A binder at this site must cover a patch of greasy side chains while also satisfying the polar groups among them: an aspartate, a nearby arginine and exposed stretches of backbone. The target is a methyltransferase type 11 domain-containing protein from the TACK group, and the binder is a nanobody. Every structure and outcome here comes from computer models of the complex, not from measurement.

The target sequence is: MCNIAVIEFFHHYAEVDEFKDKVVLEIGSKYVNGSVRPFIEKFLKPKLYIGIDLEPGLYVDIVTTAEAATNIFGVNRFDVVISTEVIEHVYDWQRVINAIKEVLKPGGYIYI

The starting nanobody is: EVQLVESGGGLVQAGGSLRLSCVASGIDISDDRLAWYRQPPGNERDWVATIMDDLTFYADSVKGRFTVSRDNAKNTLYLQMNSLEPEDTATYYCWDNTYVIWGQGTLVTVSS

Backbone model:
């Protein structure tokens, strides 16, 4: 779930060179009250943007767990991983963090 | 009216093959992110495969056996299912992430 404060953060602080032509994964991407994805896709122009969540819905390209991301996408696949609010609600957060580390390229970065 | 209509389901013996079709009307799916899901009897709807642009992604349980594709001229999404197993028994749904719509489903029953 993405609240207005997270959206305003991206509007103020996300820079084009952090996202332009980059491969981006959003964990917890389902639209509920707002989403950072329209801003990033329209104005920051990533090469590829994939959203995953536990339930189907707007902005969910694949329904899966964060822990399964390596099996679906492979290791060292993403330049940027965005994880909005998901970690606070996940019982096994260490597995989520490990999966993020595996799919993230060396020198890639995370927005949490 | 906007619709996704699946067809091609049926009863097949284990080891067999089926090809599912999902014909879209009222929308153009050429640039859409499309997916197949399946719902085994009495269970939740599981993700099967996604196609976006020229990329395809598969659940581990179907990787190597199923192939998702589309024919933009026919406004149709396909799922080729090979080496079918009894655990593939489910109602299969197509999904358009851009318009947030489901098809009505087509039943696949795999007997041993």
């Amino acid at each position: 779930m993405c609240n207005i404060a997270v959206i305003e953060f991206f509007h103020h602080y996300a820079e084009v060179d952090e996202f332009k032509d980059k491969v981006v994964l959003e964990i917890g991407s389902k639209y509920v009250n707002g989403s950072v994805r329209p801003f990033i896709e329209k104005f920051l122009k990533p090469k590829l943007y994939i959203g995953i969540d536990l339930e189907p819905g707007l902005y969910v390209d694949i329904v899966t767990t964060a822990e399964a991301a390596t099996n679906i996408f492979g290791v060292n696949r993403f330049d940027v991983v965005i994880s909005t609010e998901v970690i606070e609600h996940v019982y096994d957060w260490q597995r989520v963090i490990n999966a993020i580390k595996e799919v993230l390229k060396p020198g890639g970065y995370i927005y949490i | 009216e906007v619709q996704l209509v699946e067809s091609g389901g049926g009863l097949v013996q284990a080891g067999g093959s089926l090809r599912l079709s999902c014909v879209a009307s009222g929308i153009d799916i050429s640039d859409d992110r499309l997916a197949w899901y399946r719902q085994p009897p009495g269970n939740e709807r599981d993700w099967v495969a996604t196609i976006m642009d020229d990329l395809t992604f598969y659940a581990d349980s179907v990787k190597g056996r199923f192939t998702v594709s589309r024919d933009n001229a026919k406004n149709t999404l396909y799922l080729q299912m090979n080496s079918l197993e009894p655990e593939d028994t489910a109602t299969y749904y197509c999904w358009d992430n851009t318009y947030v719509i489901w098809g009505q489903g087509t039943l696949v029953t795999v007997s041993s």

Numbering runs sequentially along each chain, without an antibody scheme. The target's hydrophobic residues include L48 and I50 on a strand, I62 and V63 in a loop, and I72 and F73 on a helix. Its aspartate is D61 and its arginine is R37. Each round makes substitutions in the best nanobody so far, the incumbent, and is judged against it.

What follows from L to I at position 55, in CDR2, with N to R at position 97, in CDR3? The leucine rests on target L48, and the asparagine hydrogen-bonds to target D61. The pair is predicted to diminish binding sharply, and the variant has no reliable modeled placement. Arginine could in principle pair with the aspartate, but that possibility does not appear to be enough here.

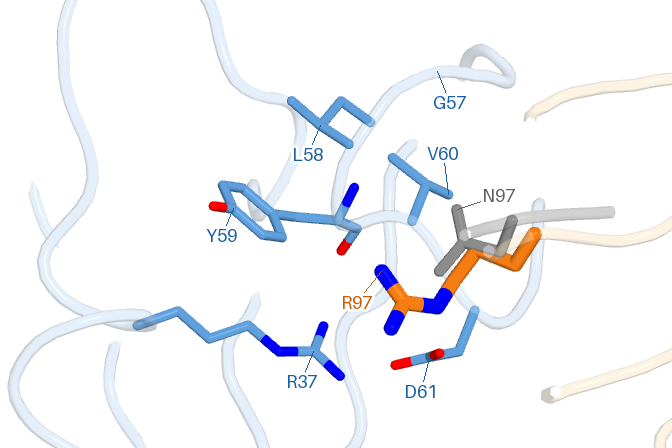
N to R at position 97 near target R37, Y59, V60 and D61, with the old side chain in gray, the new one in orange and target residues in blue. Only one of the repeated predictions is pictured each time, with dashes for its possible hydrogen bonds; only those that persist from model to model count as bonds in the text.

How does the nanobody fare with R to F at position 33, in CDR1, and N to M at position 97? Binder R33 lies against target D61, forms a salt bridge with it and hydrogen-bonds to the backbone of target Y49, while N97 also bonds to the aspartate. The change is computed to be highly unfavorable, leaving the binding geometry uncertain. Neither new side chain can donate a hydrogen bond, so the carboxylate may be left short of partners.

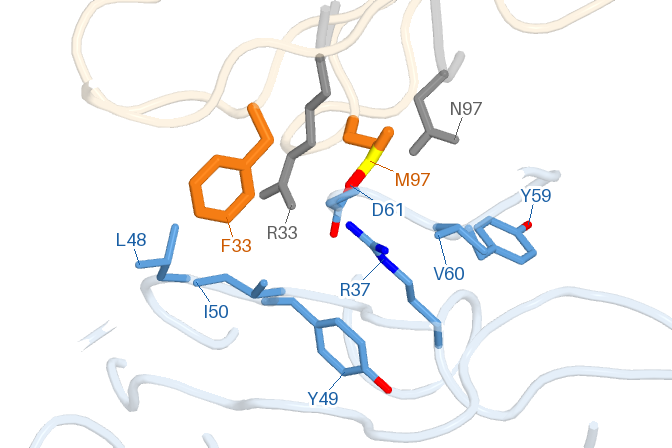
R to F at position 33 and N to M at position 97, with target R37, Y49 and D61.

Can aromatic rings serve, with R to Y at position 33 and M to F at position 52, in CDR2? The arginine links target D61 and Y49, and the methionine touches target I50 and D61. These substitutions are predicted to be very harmful, and no dependable complex emerges. Tyrosine cannot replace a salt bridge, and a rigid ring may fit poorly where methionine bends.

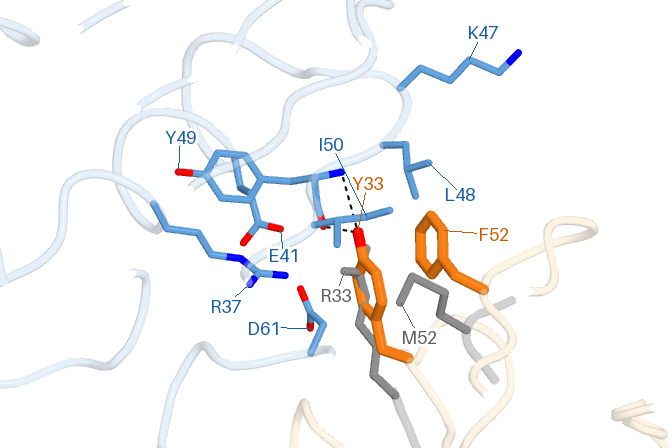
R to Y at position 33 and M to F at position 52, with target Y49, I50 and D61.

What about R to L at position 33 with N to F at position 97? Both original residues make polar contacts with target D61. The combination is predicted to diminish binding greatly, with no trustworthy contacts to inspect. A likely cost is covering a charged group with hydrocarbon, which displaces water without replacing its hydrogen bonds.

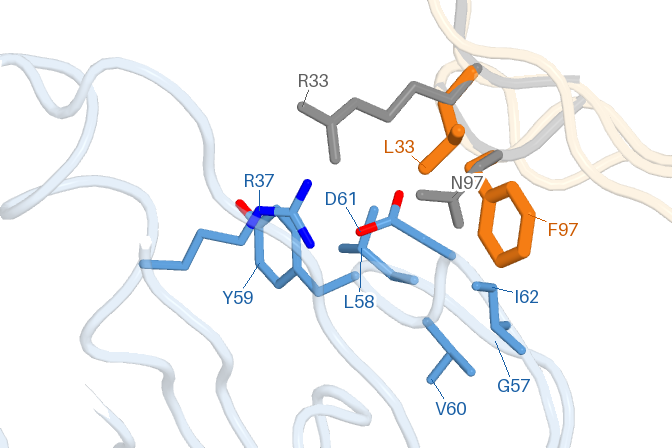
R to L at position 33 and N to F at position 97, laid onto the earlier design's pose near target R37, V60 and D61.

What is the effect of R to Y at position 33 with F to L at position 57, in CDR2? The arginine pairs with target D61, and the phenylalanine nestles among target I50, I62, I72 and F73. The result is computed to be strongly unfavorable, and the nanobody cannot be placed with confidence. A charge pair and a hydrophobic contact change together, so either could be responsible.

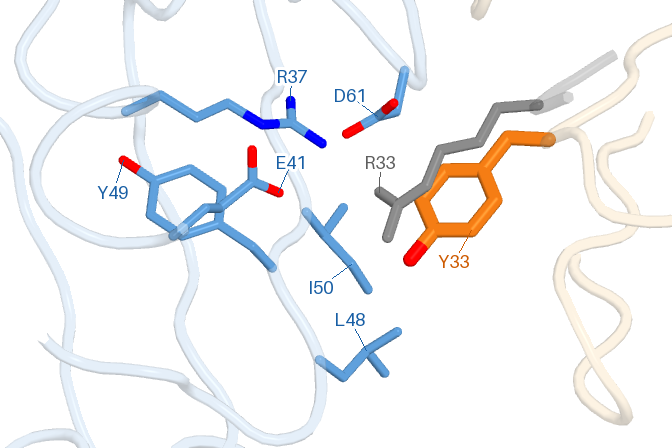
R to Y at position 33, with target R37, Y49 and D61.

How does a charge reversal, R to E at position 33, do alongside V to A at position 100, in CDR3? The arginine bridges to target D61 but sits near the like charge of target R37, and the valine touches target L58. This pair is predicted to be severely harmful, yielding no credible arrangement. Any attraction to target R37 may be outweighed by repulsion from D61, and alanine offers less surface for packing.

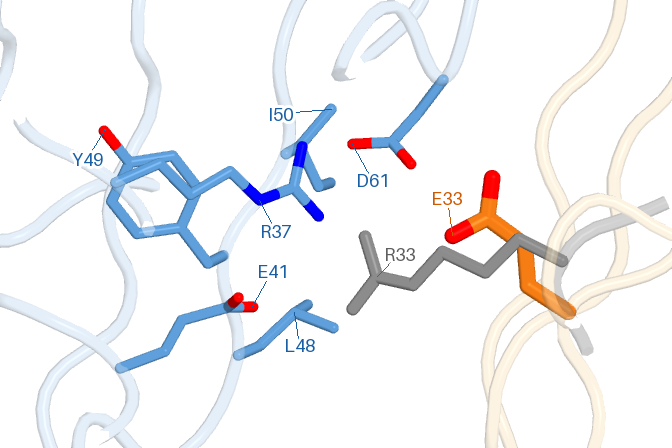
R to E at position 33, with target R37, E41 and D61.

What happens with two smaller CDR2 residues, T to S at position 50 and F to I at position 57? The threonine hydrogen-bonds to the backbone of target D61 and touches target I62, while the ring covers the hydrophobic patch. Together they are predicted to diminish binding steeply, and the interface is unresolved. Serine keeps a hydroxyl, so lost nonpolar bulk at either position is a plausible cause.

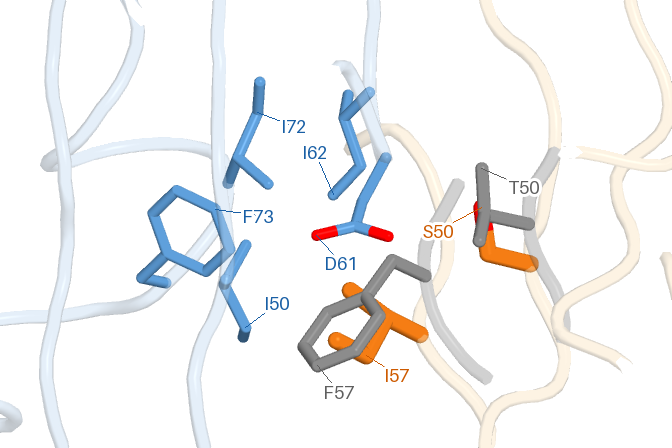
T to S at position 50 and F to I at position 57, with target I50, D61, I62 and F73.

And if F to I at position 57 comes with Y to L at position 58? The phenylalanine contacts target I50, I62, I72 and F73, whereas its CDR2 neighbor only grazes target I72. This too is computed to be very unfavorable, with no settled pose. Suspicion falls mainly on position 57, given its larger share of the interface, though the round does not isolate it.

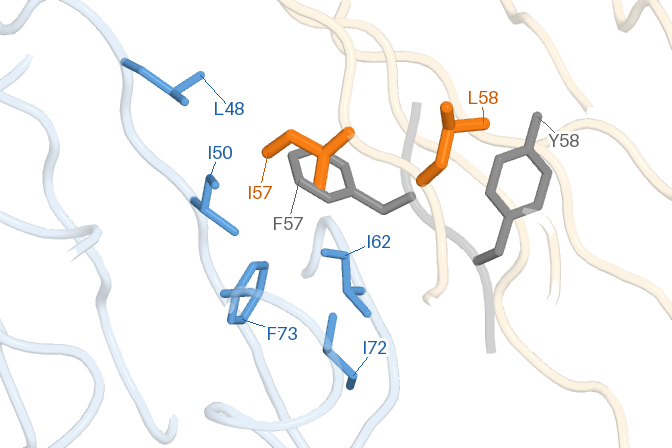
F to I at position 57 and Y to L at position 58, with target I50, I62, I72 and F73.

Where do R to S at position 33 and F to M at position 57 lead? The old residues supply the salt bridge to target D61 and the ring against target I62 and F73. The substitutions are predicted to be highly harmful, and the model offers no firm docking. Serine is short and uncharged, and flexible methionine may be a poor stand-in for a flat ring.

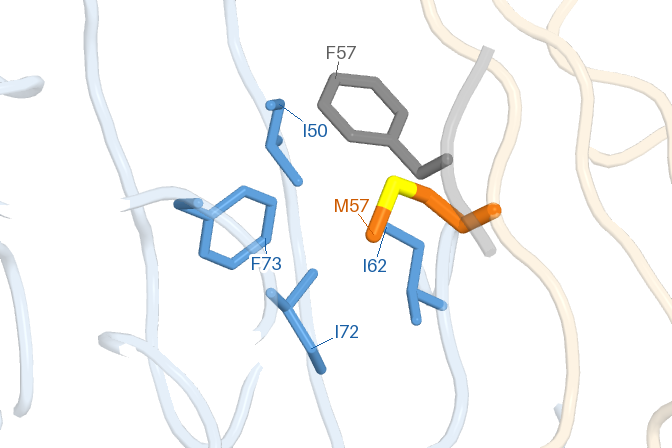
F to M at position 57, with target I50, I62, I72 and F73.

What comes of F to L at position 57 with Y to H at position 58? The first residue sits on the target's hydrophobic patch, and the second brushes target I72. The pair is predicted to diminish binding markedly, without a reliable structure to explain why. Leucine may cover too little of the patch, although histidine could contribute. The starting design remains the incumbent.

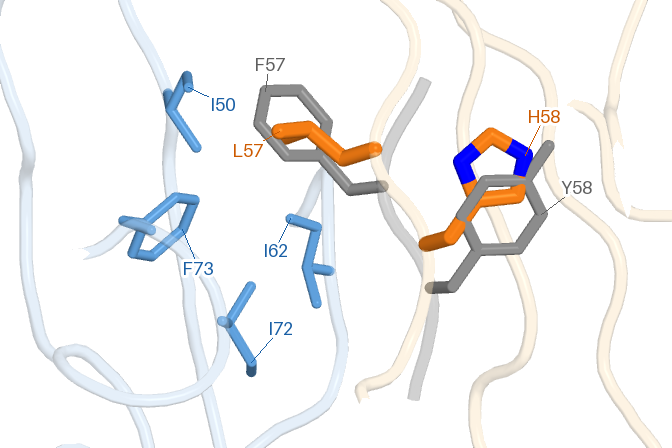
F to L at position 57 and Y to H at position 58, with target I50, I62, I72 and F73.

How do M to Y at position 52 and V to Y at position 100 compare with the incumbent? The methionine lies against target I50 and D61, and the valine against target L58. They are computed to be unfavorable, though less severely than the earlier pairs. The placement is again uncertain, and crowding by one or both rings is only a possible explanation.

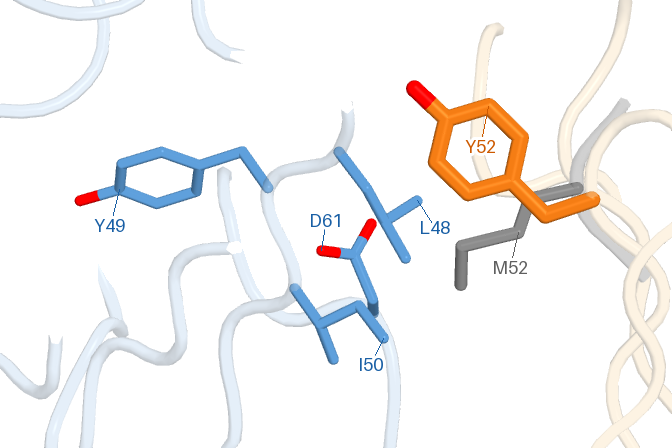
M to Y at position 52, with target L48, I50 and D61.

What results from F to Y at position 57 with T to N at position 98, in CDR3? The phenylalanine touches target I50, I62, I72 and F73, and the threonine has no lasting contact. This pair is predicted to boost binding, and both substitutions enter the incumbent. Binder Y57 keeps the same partners, while N98 makes no steady contact either. Keeping the ring probably preserves the packing, but the contacts do not explain the gain or show which substitution provides it.

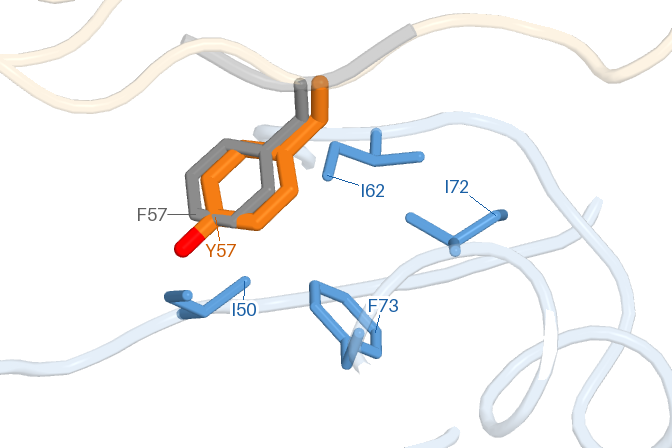
F to Y at position 57, with target I50, I62, I72 and F73.

What does M to I at position 52 do alone? The methionine rests on target I50 and D61. The substitution is predicted to be helpful and is carried forward. Isoleucine meets the same residues, so the benefit may come from a branched, less flexible side chain that fits more snugly or gives up less freedom on binding.

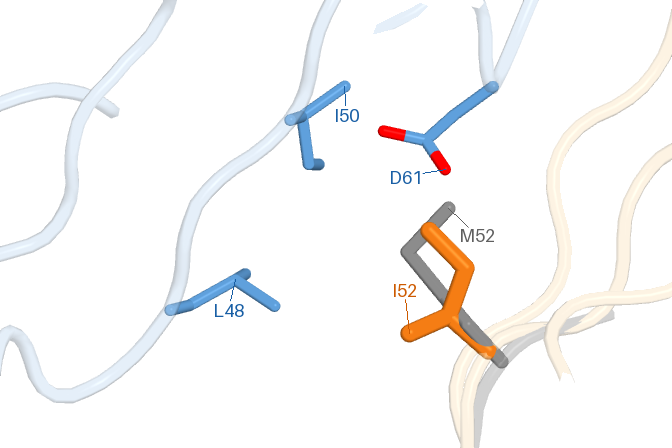
M to I at position 52, with target L48, I50 and D61.

How does Y to L at position 57 fare by itself? The tyrosine spans target I50, I62, I72 and F73. The change is computed to be unfavorable and is dropped. Leucine reaches only target F73, and the effects spread: binder T50 loses its backbone hydrogen bond to target D61 and its contact with I62, while binder W47 parts from target V63. Binder Y37 gains a hydrogen bond to the backbone of target V63, evidently too little to compensate. The ring seems to help seat the surrounding interface.

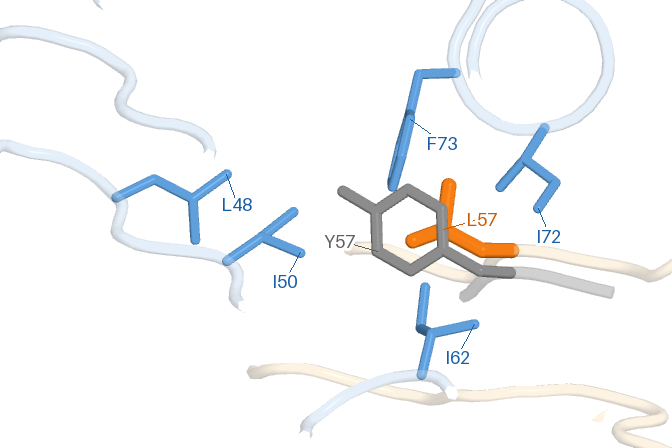
Y to L at position 57, with target I50, I62, I72 and F73.

Does Y to M at position 57 behave differently? It replaces the same ring on the same hydrophobic patch with an unbranched chain. Methionine is predicted to be very harmful, more so than leucine, and no dependable pose remains. These single substitutions suggest that the position needs aromatic size and shape as well as hydrophobicity.

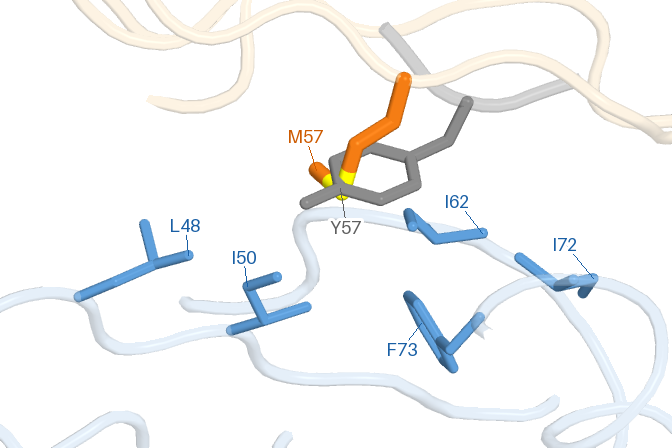
Y to M at position 57, with target I50, I62, I72 and F73.

What happens in CDR3 with W to L at position 95 and N to I at position 97? The tryptophan leans on target G57, and the asparagine hydrogen-bonds to target D61. The pair is computed to be favorable and joins the incumbent. Binder L95 has no persistent target contact, and I97 lies against the aspartate without a hydrogen bond. That bond may be dispensable while binder R33 still satisfies the charge, but neither substitution can be credited alone.

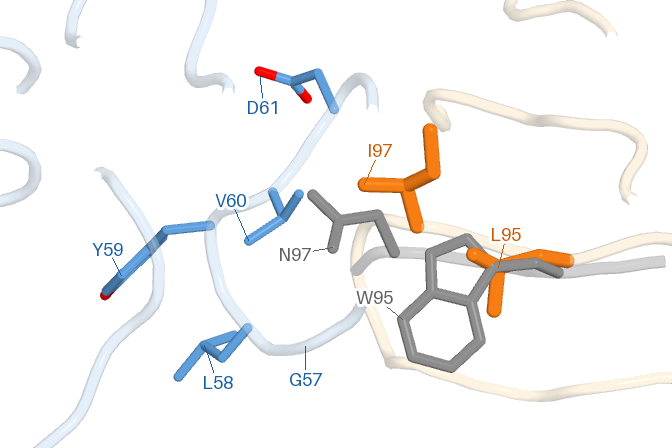
W to L at position 95 and N to I at position 97, with target G57, L58 and D61.

How does this incumbent respond to R to E at position 33 and Y to V at position 57? The arginine engages target D61 and Y49, and the tyrosine covers the hydrophobic patch. The substitutions are predicted to diminish binding drastically, leaving no convincing complex. Placing an acid beside an acid and shrinking the ring to valine could each account for it.

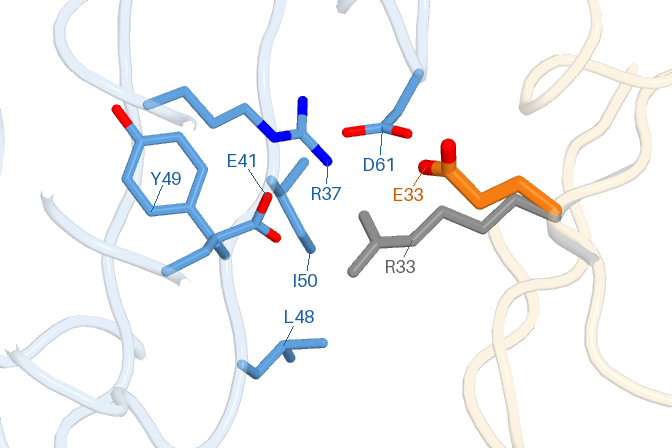
R to E at position 33, laid onto the earlier design's pose near target R37, Y49 and D61.

What does a positive charge bring, through I to R at position 97? The isoleucine sits against target D61. Arginine is predicted to be harmful, so isoleucine stays. The new side chain forms a salt bridge with target D61 and touches Y59, V60 and D61, but it also approaches target R37. Repulsion there, along with the cost of stripping water from a charge, may outweigh the added contacts.

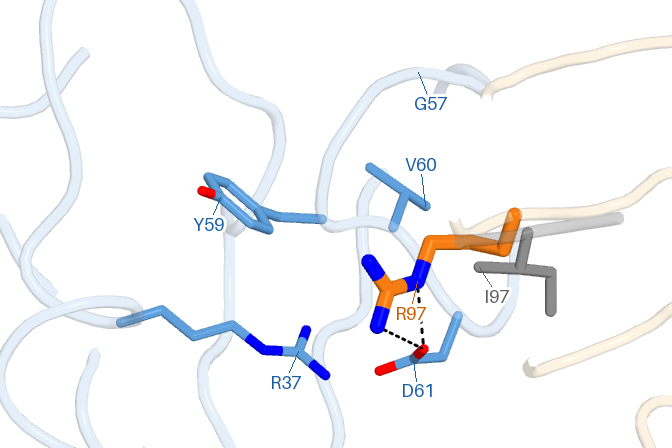
I to R at position 97, with target R37, Y59, V60 and D61.

What follows from I to V at position 52 with Y to T at position 58? The isoleucine contacts target I50 and D61, and the tyrosine skims target I72. This combination is computed to be strongly unfavorable, with no reliable pose, and is discarded. Valine may be too short, or the tyrosine may support CDR2 in a way its slight target contact does not reveal.

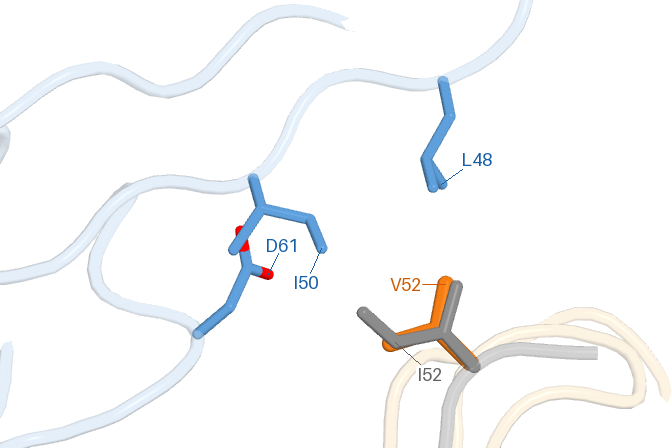
I to V at position 52, laid onto the earlier design's pose near target L48, I50 and D61.

The best design overall carries M to I at position 52, F to Y at position 57, W to L at position 95, N to I at position 97 and T to N at position 98. Together these are predicted to boost binding greatly over the start, and the interface is modeled with confidence.

Its sequence is: EVQLVESGGGLVQAGGSLRLSCVASGIDISDDRLAWYRQPPGNERDWVATIIDDLTYYADSVKGRFTVSRDNAKNTLYLQMNSLEPEDTATYYCLDINYVIWGQGTLVTVSS

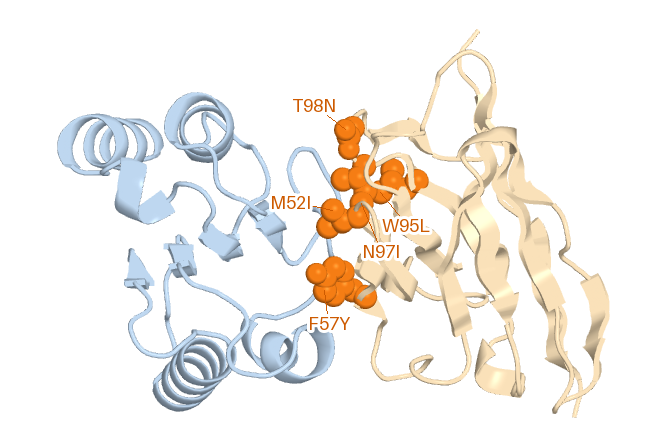
The whole final complex, with the target in pale blue, the binder in pale orange and the side chains that differ from the start as orange spheres.

The predictions favor an aromatic ring at binder position 57, spread across target I50, I62, I72 and F73. They also favor keeping arginine at position 33 to pair with target D61 and bond to the backbone of target Y49. Every variant lacking it fares far worse, although each also carries another substitution. Around that salt bridge, isoleucine is preferred to methionine at position 52 and to arginine at position 97.

The rest of the modeled interface is retained rather than individually tested. Binder T50 bonds to the backbone of target D61, binder L55 meets target L48, and binder V100 covers target G57 and L58. From the framework, Y37, W47 and W102 lay aromatic surfaces on the target, while D60 and K63 hydrogen-bond to target N71.

The predictions argue against aliphatic side chains or methionine at position 57, a neutral or acidic residue at position 33, and added positive charge at position 97 near target R37. On the weaker evidence of paired substitutions, they also discourage rings or valine at position 52 and the replacement of binder Y58. They favor meeting the target's aspartate with a well-placed arginine and surrounding that pair with closely fitting hydrophobic side chains.